Fitting a nanobody to a RelE/StbE toxin

How does a binder hold a surface where aromatic rings lie among charged side chains and exposed loop backbone? That is the problem posed by this site on a RelE/StbE family mRNA interferase, the toxin of a type II toxin-antitoxin system from the Parcubacteria group.

Target sequence: MIIRFTSKFRKAYKKMPKMVKIRAKEREKIFRKNPFDARLDTHKLHGKYKEYWAFTVVGQYRIMLAFSGKEFVDFINIGTHDIHK

Starting nanobody: EVQLVESGGGVVQPGGSLRLSCAASGSIRNAVRLAWYRQAPGKQRELVALILKSGFTYSADSVKGRFTISRVNAKDTVYLQMNSLRPEDTALYYCYMRIEEGGRRVDYWGQGTLVTVSS

In silico complex, binder last:
Amino acid sequence: MIIRFTSKFRKAYKKMPKMVKIRAKEREKIFRKNPFDARLDTHKLHGKYKEYWAFTVVGQYRIMLAFSGKEFVDFINIGTHDIHK
Amino acid sequence: EVQLVESGGGVVQPGGSLRLSCAASGSIRNAVRLAWYRQAPGKQRELVALILKSGFTYSADSVKGRFTISRVNAKDTVYLQMNSLRPEDTALYYCYMRIEEGGRRVDYWGQGTLVTVSS
Repeated sequence: MIIRFTSKFRKAYKKMPKMVKIRAKEREKIFRKNPFDARLDTHKLHGKYKEYWAFTVVGQYRIMLAFSGKEFVDFINIGTHDIHK
Repeated sequence: EVQLVESGGGVVQPGGSLRLSCAASGSIRNAVRLAWYRQAPGKQRELVALILKSGFTYSADSVKGRFTISRVNAKDTVYLQMNSLRPEDTALYYCYMRIEEGGRRVDYWGQGTLVTVSS
């Protein structure tokens, strides 16, 4: 599994609170071992974001992502739950 | 309701190969996730490999390069090709499918097929 970070993700990440950044790194490690670890609640999104997925970082904060090809994962955005509504 | 039935388990020598099959009683075309899990005696059930509707695949580090998950939608069947088998691969292997419809998540599990790797 190869994780790629989009420019949108990088910009959003810089704006996140320190606690969210720490938790995001911890959750990324869990994701690399098992993308569907129950602690992440990785789930497919609906509506206009139906080709995207999200997992929980902490509280209302989520990472939005896409699975691309056979082995790539693109981290698209990070922020509150509203980023995929 | 969908039923999953695994087959292809058995006894094999170290270094051998087996192909597990998981026949679904309904369509797998729209499953968001298909996977194989395994459970050895005294251990927790663990993910072995998964395949998403998109074609993305993931395999656990312990089996990477040796096991390959695949799907044939026309047969409603999921496969696990297991090569270079080791004694530590001995376990009950379970097929898993997740369907998401109308915001609901429905998980399906098979009963398991036993793989024993011994000399």

All structures and outcomes here are computed, and none has been checked by experiment. Residues are numbered sequentially along each chain, not by an antibody scheme.

At the start, binder R33 in CDR1 and L50 and L52 in CDR2 gather around target F36, with L52 also reaching W53 and F67. Further along CDR2, F56 lies against target F67 and K70 through V73, and Y58 against target M1 and P35. Each mutant is built from the best design so far and compared with it.

Problem: What happens with S54Y in CDR2 and R105F in CDR3?

Solution: The predicted effect is strongly negative. The original residues only graze target F67 and H43, respectively, and the mutant has no reliable docked position. The new rings may be too bulky, but neither can be blamed individually.

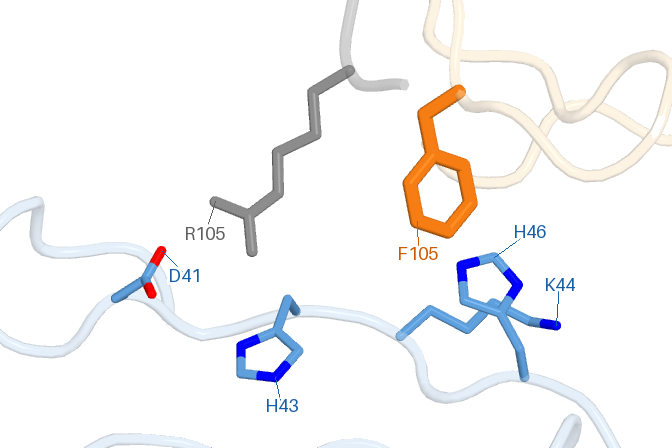
R105F beside target D41, H43, K44 and H46, with the old side chain gray, the new one orange and target residues blue. Dashes in these pictures mark polar contacts in a single prediction; the discussion ignores those that don't recur across predictions.

Problem: Does T57I in CDR2 make a difference?

Solution: It scores about level with the starting design and is not kept. Both residues make a backbone-to-backbone hydrogen bond with target K70, an interaction that does not require the threonine hydroxyl.

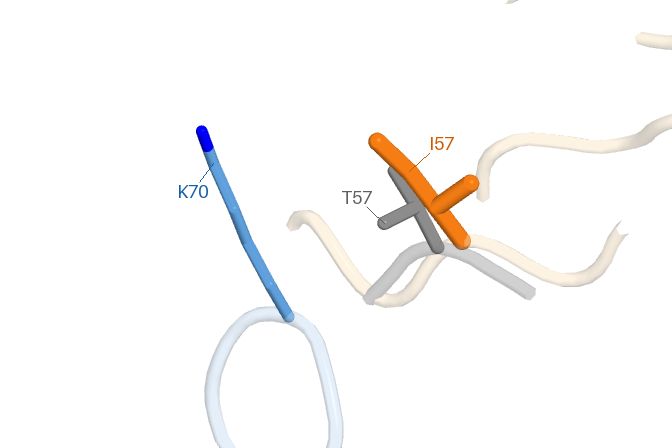
T57I beside target K70.

Problem: How does R33V in CDR1 fare alongside L52A and F56Y in CDR2?

Solution: This is a large predicted loss, with no convincing complex. Alanine probably cannot fill the space that leucine occupies among target F36, W53 and F67, although the other two replacements also alter contact residues and may contribute.

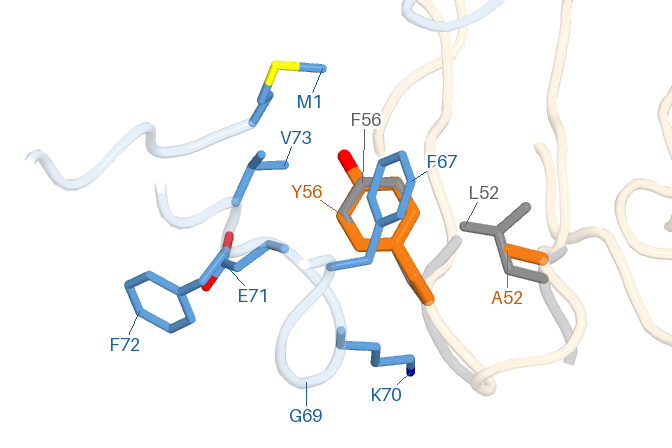
F56Y and L52A near target M1, F67 and G69 through V73.

Problem: What follows from L52K alone?

Solution: It is predicted to destabilize the complex severely. Leucine touches three target aromatics, whereas the lysine mutant cannot be placed with confidence. Burying a charge among those rings is a likely cost.

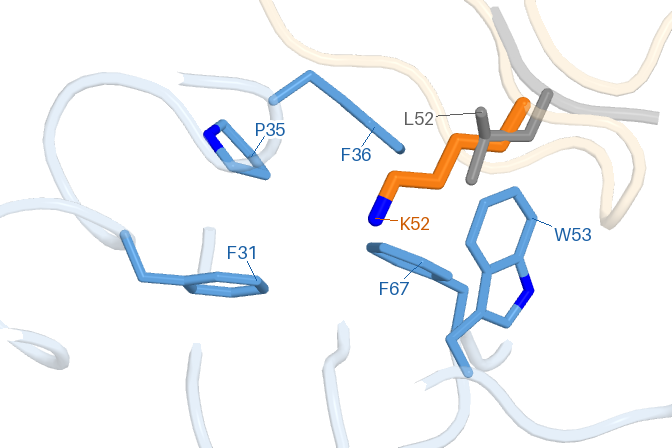
L52K overlaid on the earlier pose, with target F31, P35, F36, W53 and F67.

Problem: V32I adds one carbon in CDR1. What is the result?

Solution: The prediction is essentially unchanged, so valine stays. Valine skims target K44 and W53; isoleucine rests against K44, and binder R105 gains a hydrogen bond to that residue's backbone. These added contacts bring no clear benefit.

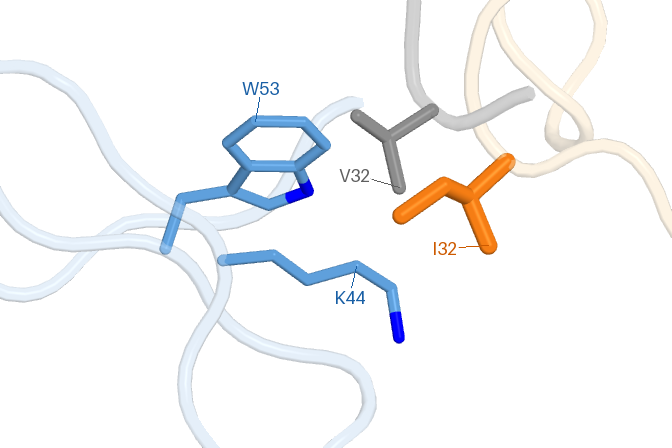
V32I beside target K44 and W53.

Problem: What does R98F do in CDR3?

Solution: Its predicted effect is neutral, and arginine is retained. Neither side chain keeps a lasting contact with the target here, which may explain why trading a charge for a ring matters so little.

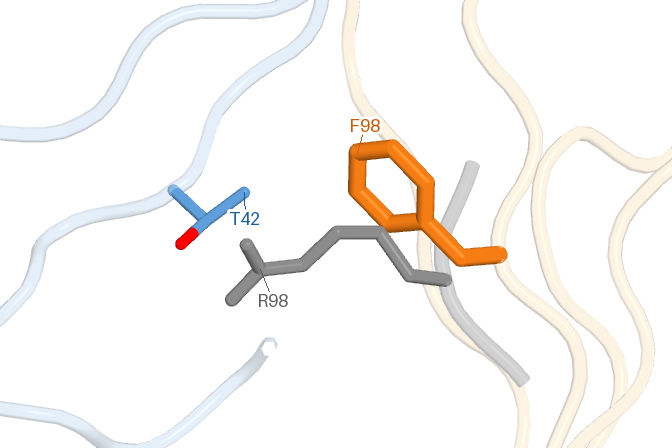
R98F near target T42.

Problem: How do S54A and G55D in CDR2 combine with G103V in CDR3?

Solution: They are expected to hurt badly. The original residues lightly brush target F67, G69, K70 and H46, and the mutant finds no dependable fit. Losing glycine flexibility could strain a loop, but such faint contacts do not identify the cause.

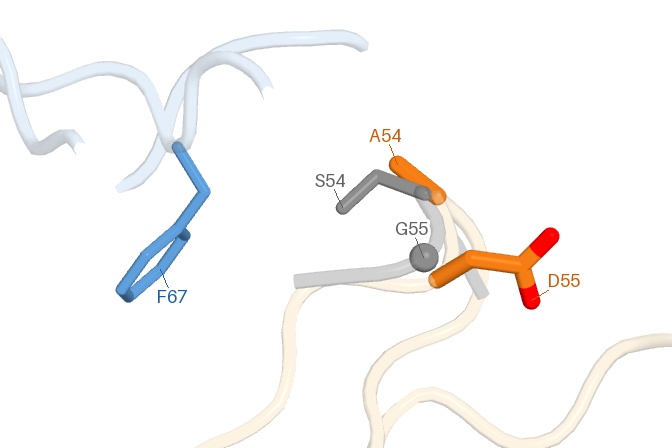
G55D and S54A near target F67.

Problem: What about V32S in CDR1 with S54P in CDR2?

Solution: The pair scores far below the starting design. Both positions had only marginal contact, yet the complex can no longer be modelled confidently. Proline may distort CDR2, or serine may remove nonpolar support from CDR1.

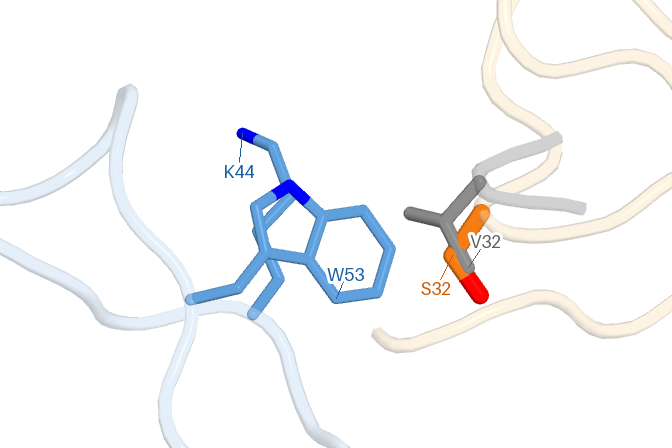
V32S overlaid on the earlier pose, with target K44 and W53.

Problem: Y58F removes a hydroxyl from CDR2. How does the design respond?

Solution: It shows a large predicted gain and becomes the best design so far. The hydrogen bond to the backbone of target K33 disappears, but the ring keeps M1 and P35 and now also lies against K33 and N34. Without a hydroxyl to satisfy, it may settle more snugly.

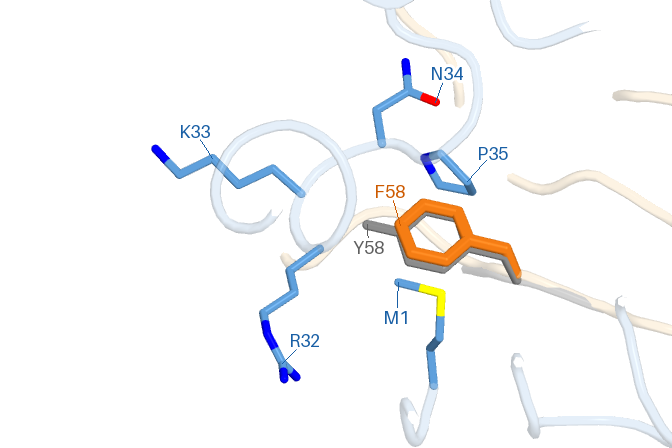
Y58F beside target M1 and R32 through P35.

Problem: What happens when CDR2 takes G55Q, F56H and F58P together?

Solution: The predicted effect is sharply negative, leaving no credible docking arrangement. Two phenylalanines with broad contacts, both reaching target M1, give way to a more polar ring and a backbone-constraining proline. Their loss is a plausible cause, though the glycine replacement may also matter.

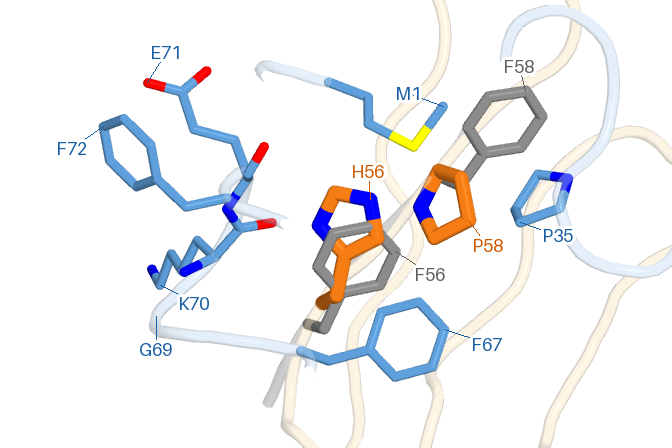
F56H and F58P overlaid on the earlier pose, with target residues including M1, P35, F67 and F72.

Problem: How does the larger ring of F58W compare?

Solution: It scores below phenylalanine. Tryptophan keeps target K33, N34 and P35 and restores the hydrogen bond to the K33 backbone, but loses M1. Binder V32 gains contact with target K44 while F56 loses K70, suggesting that the extra bulk shifts the fit.

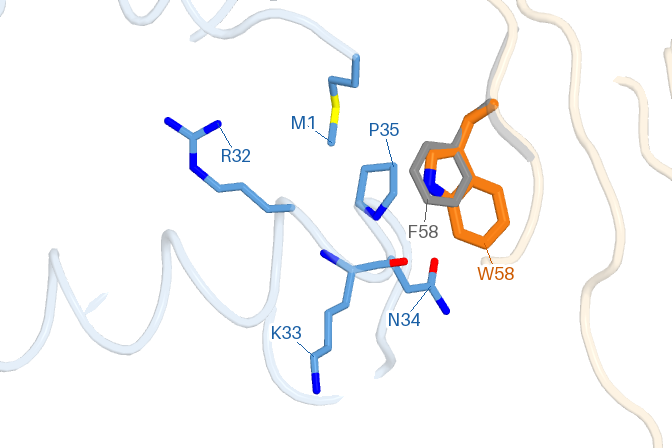
F58W beside target M1 and R32 through P35.

Problem: And the flexible side chain of F58M?

Solution: It is expected to hurt. Methionine holds target M1, K33 and P35 but gives up N34, which binder framework residue L47 now touches. A flat, rigid ring seems to suit this patch better.

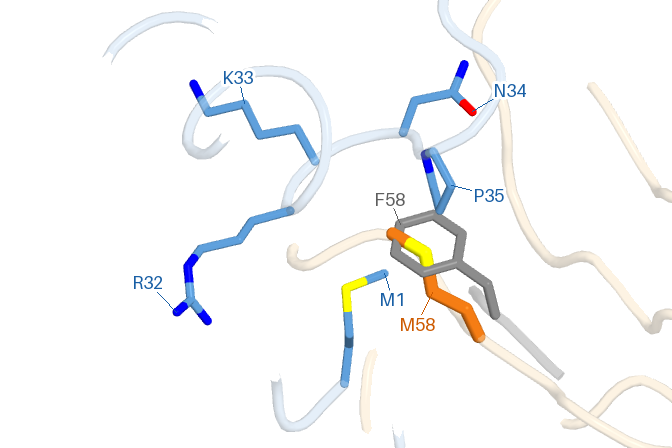
F58M beside target M1 and R32 through P35.

Problem: What does L52W do among the target's aromatics?

Solution: It produces a large predicted loss. Leucine nestles against target F36 and F67, while the tryptophan mutant has no trustworthy placement. The space is probably too tight for a double ring.

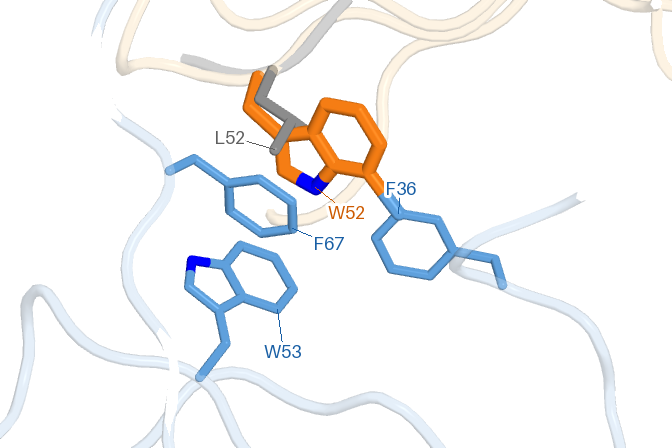
L52W beside target F36, W53 and F67.

Problem: F58D puts an acid near target K33. What is the effect?

Solution: It is predicted to destabilize the complex greatly, and no well-defined arrangement remains. A short, charged aspartate presumably cannot replace the ring's contact with target M1 and P35, despite the nearby lysine.

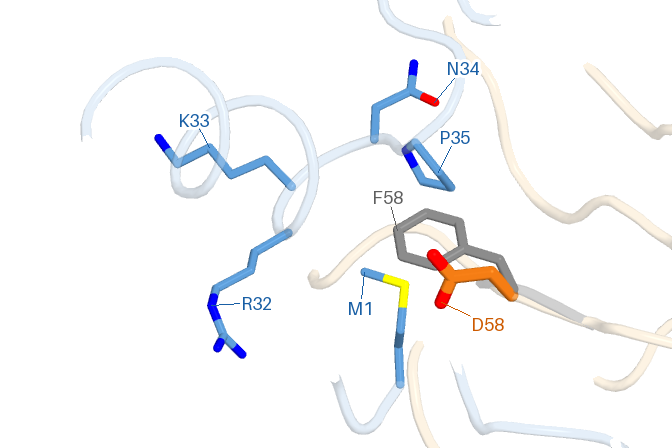
F58D overlaid on the earlier pose, with target M1 and R32 through P35.

Problem: How do R33V in CDR1 and T57I in CDR2 perform as a pair?

Solution: The predicted effect is positive, and both are carried forward. Valine still touches target F36, and isoleucine keeps the backbone pairing with K70, though threonine's additional hydrogen bond there is lost. Elsewhere, binder L47 reaches target N34, and binder R98 meets F36 and hydrogen bonds to the T42 backbone. The smaller valine may make room for R98, but neither replacement is tested alone in this background.

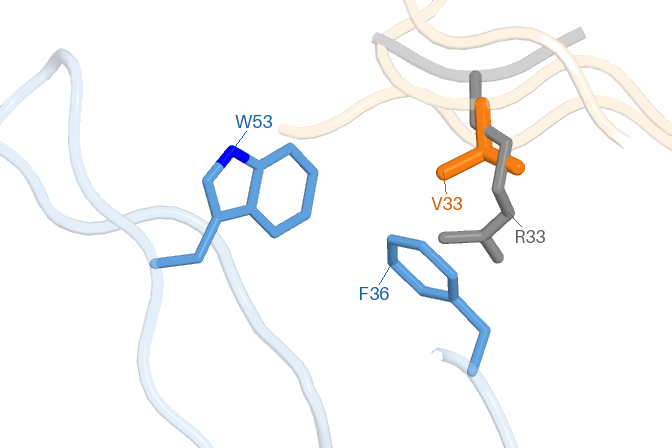
R33V beside target F36 and W53.

Problem: What comes of V32L in CDR1 with I99T and G103L in CDR3?

Solution: Together they are expected to help, making this the best design so far. Position 32 trades target W53 for K44, L103 leans on H46 where glycine hardly reached, and position 99 still lacks steady contact. Binder E100 exchanges its hydrogen bond to the K44 backbone for one to H46. Added packing may explain the gain, but the credit cannot be divided.

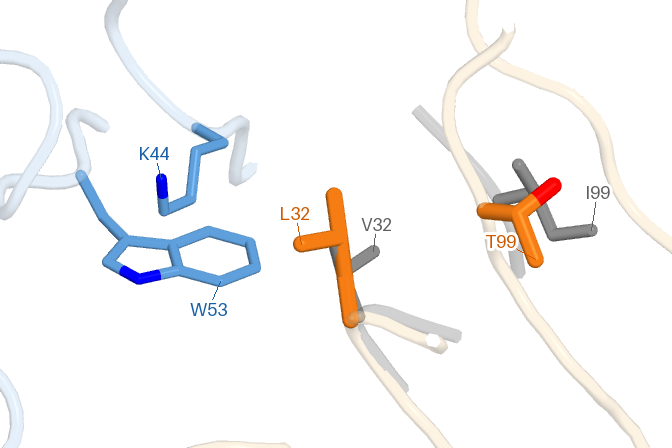
V32L and I99T with target K44 and W53.

Problem: What does F56Y in CDR2 do on its own?

Solution: It brings a predicted loss and is dropped. Tyrosine keeps target F67 and K70 through V73 but loses M1, perhaps because its hydroxyl sits poorly beside that nonpolar side chain.

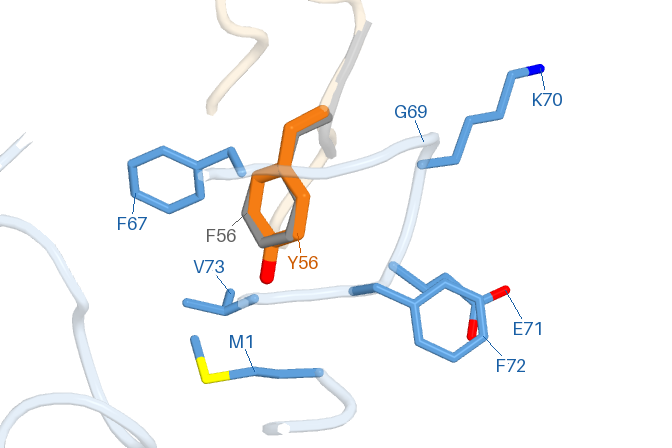
F56Y beside target M1, F67 and G69 through V73.

The best design overall carries V32L, R33V, T57I, Y58F, I99T and G103L. It scores far above the start, and its interface is predicted with confidence.

Final sequence: EVQLVESGGGVVQPGGSLRLSCAASGSIRNALVLAWYRQAPGKQRELVALILKSGFIFSADSVKGRFTISRVNAKDTVYLQMNSLRPEDTALYYCYMRTEEGLRRVDYWGQGTLVTVSS

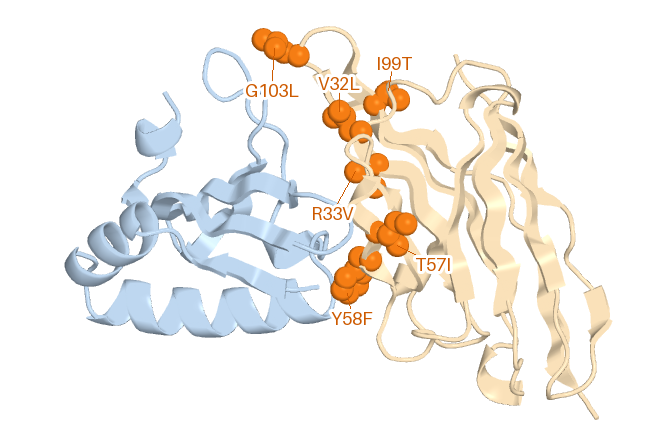
The final complex, with the target pale blue, the binder pale orange and side chains that differ from the start as orange spheres.

The predictions favor a nonpolar CDR2 face of carefully matched size. Binder L50 and L52 cover target F36, with L52 also meeting F67. Phenylalanine is preferred at binder position 56, spanning target M1, F67 and K70 through V73, and at 58, spanning M1 and K33 through P35. Between them, position 57 bonds through its backbone and accepts threonine or isoleucine.

Around this core, the favored combinations place binder V33 and R98 on target F36, L32 on K44, L47 on N34, and E100 and L103 at H46. The predictions argue against lysine or tryptophan at 52, a ring hydroxyl at 56 or 58, and a larger, flexible or acidic side chain at 58. Replacements at 54 and 55 also call for caution, though they appear only in combination. At positions 56 and 58, close nonpolar packing is favored over an added hydrogen-bonding group.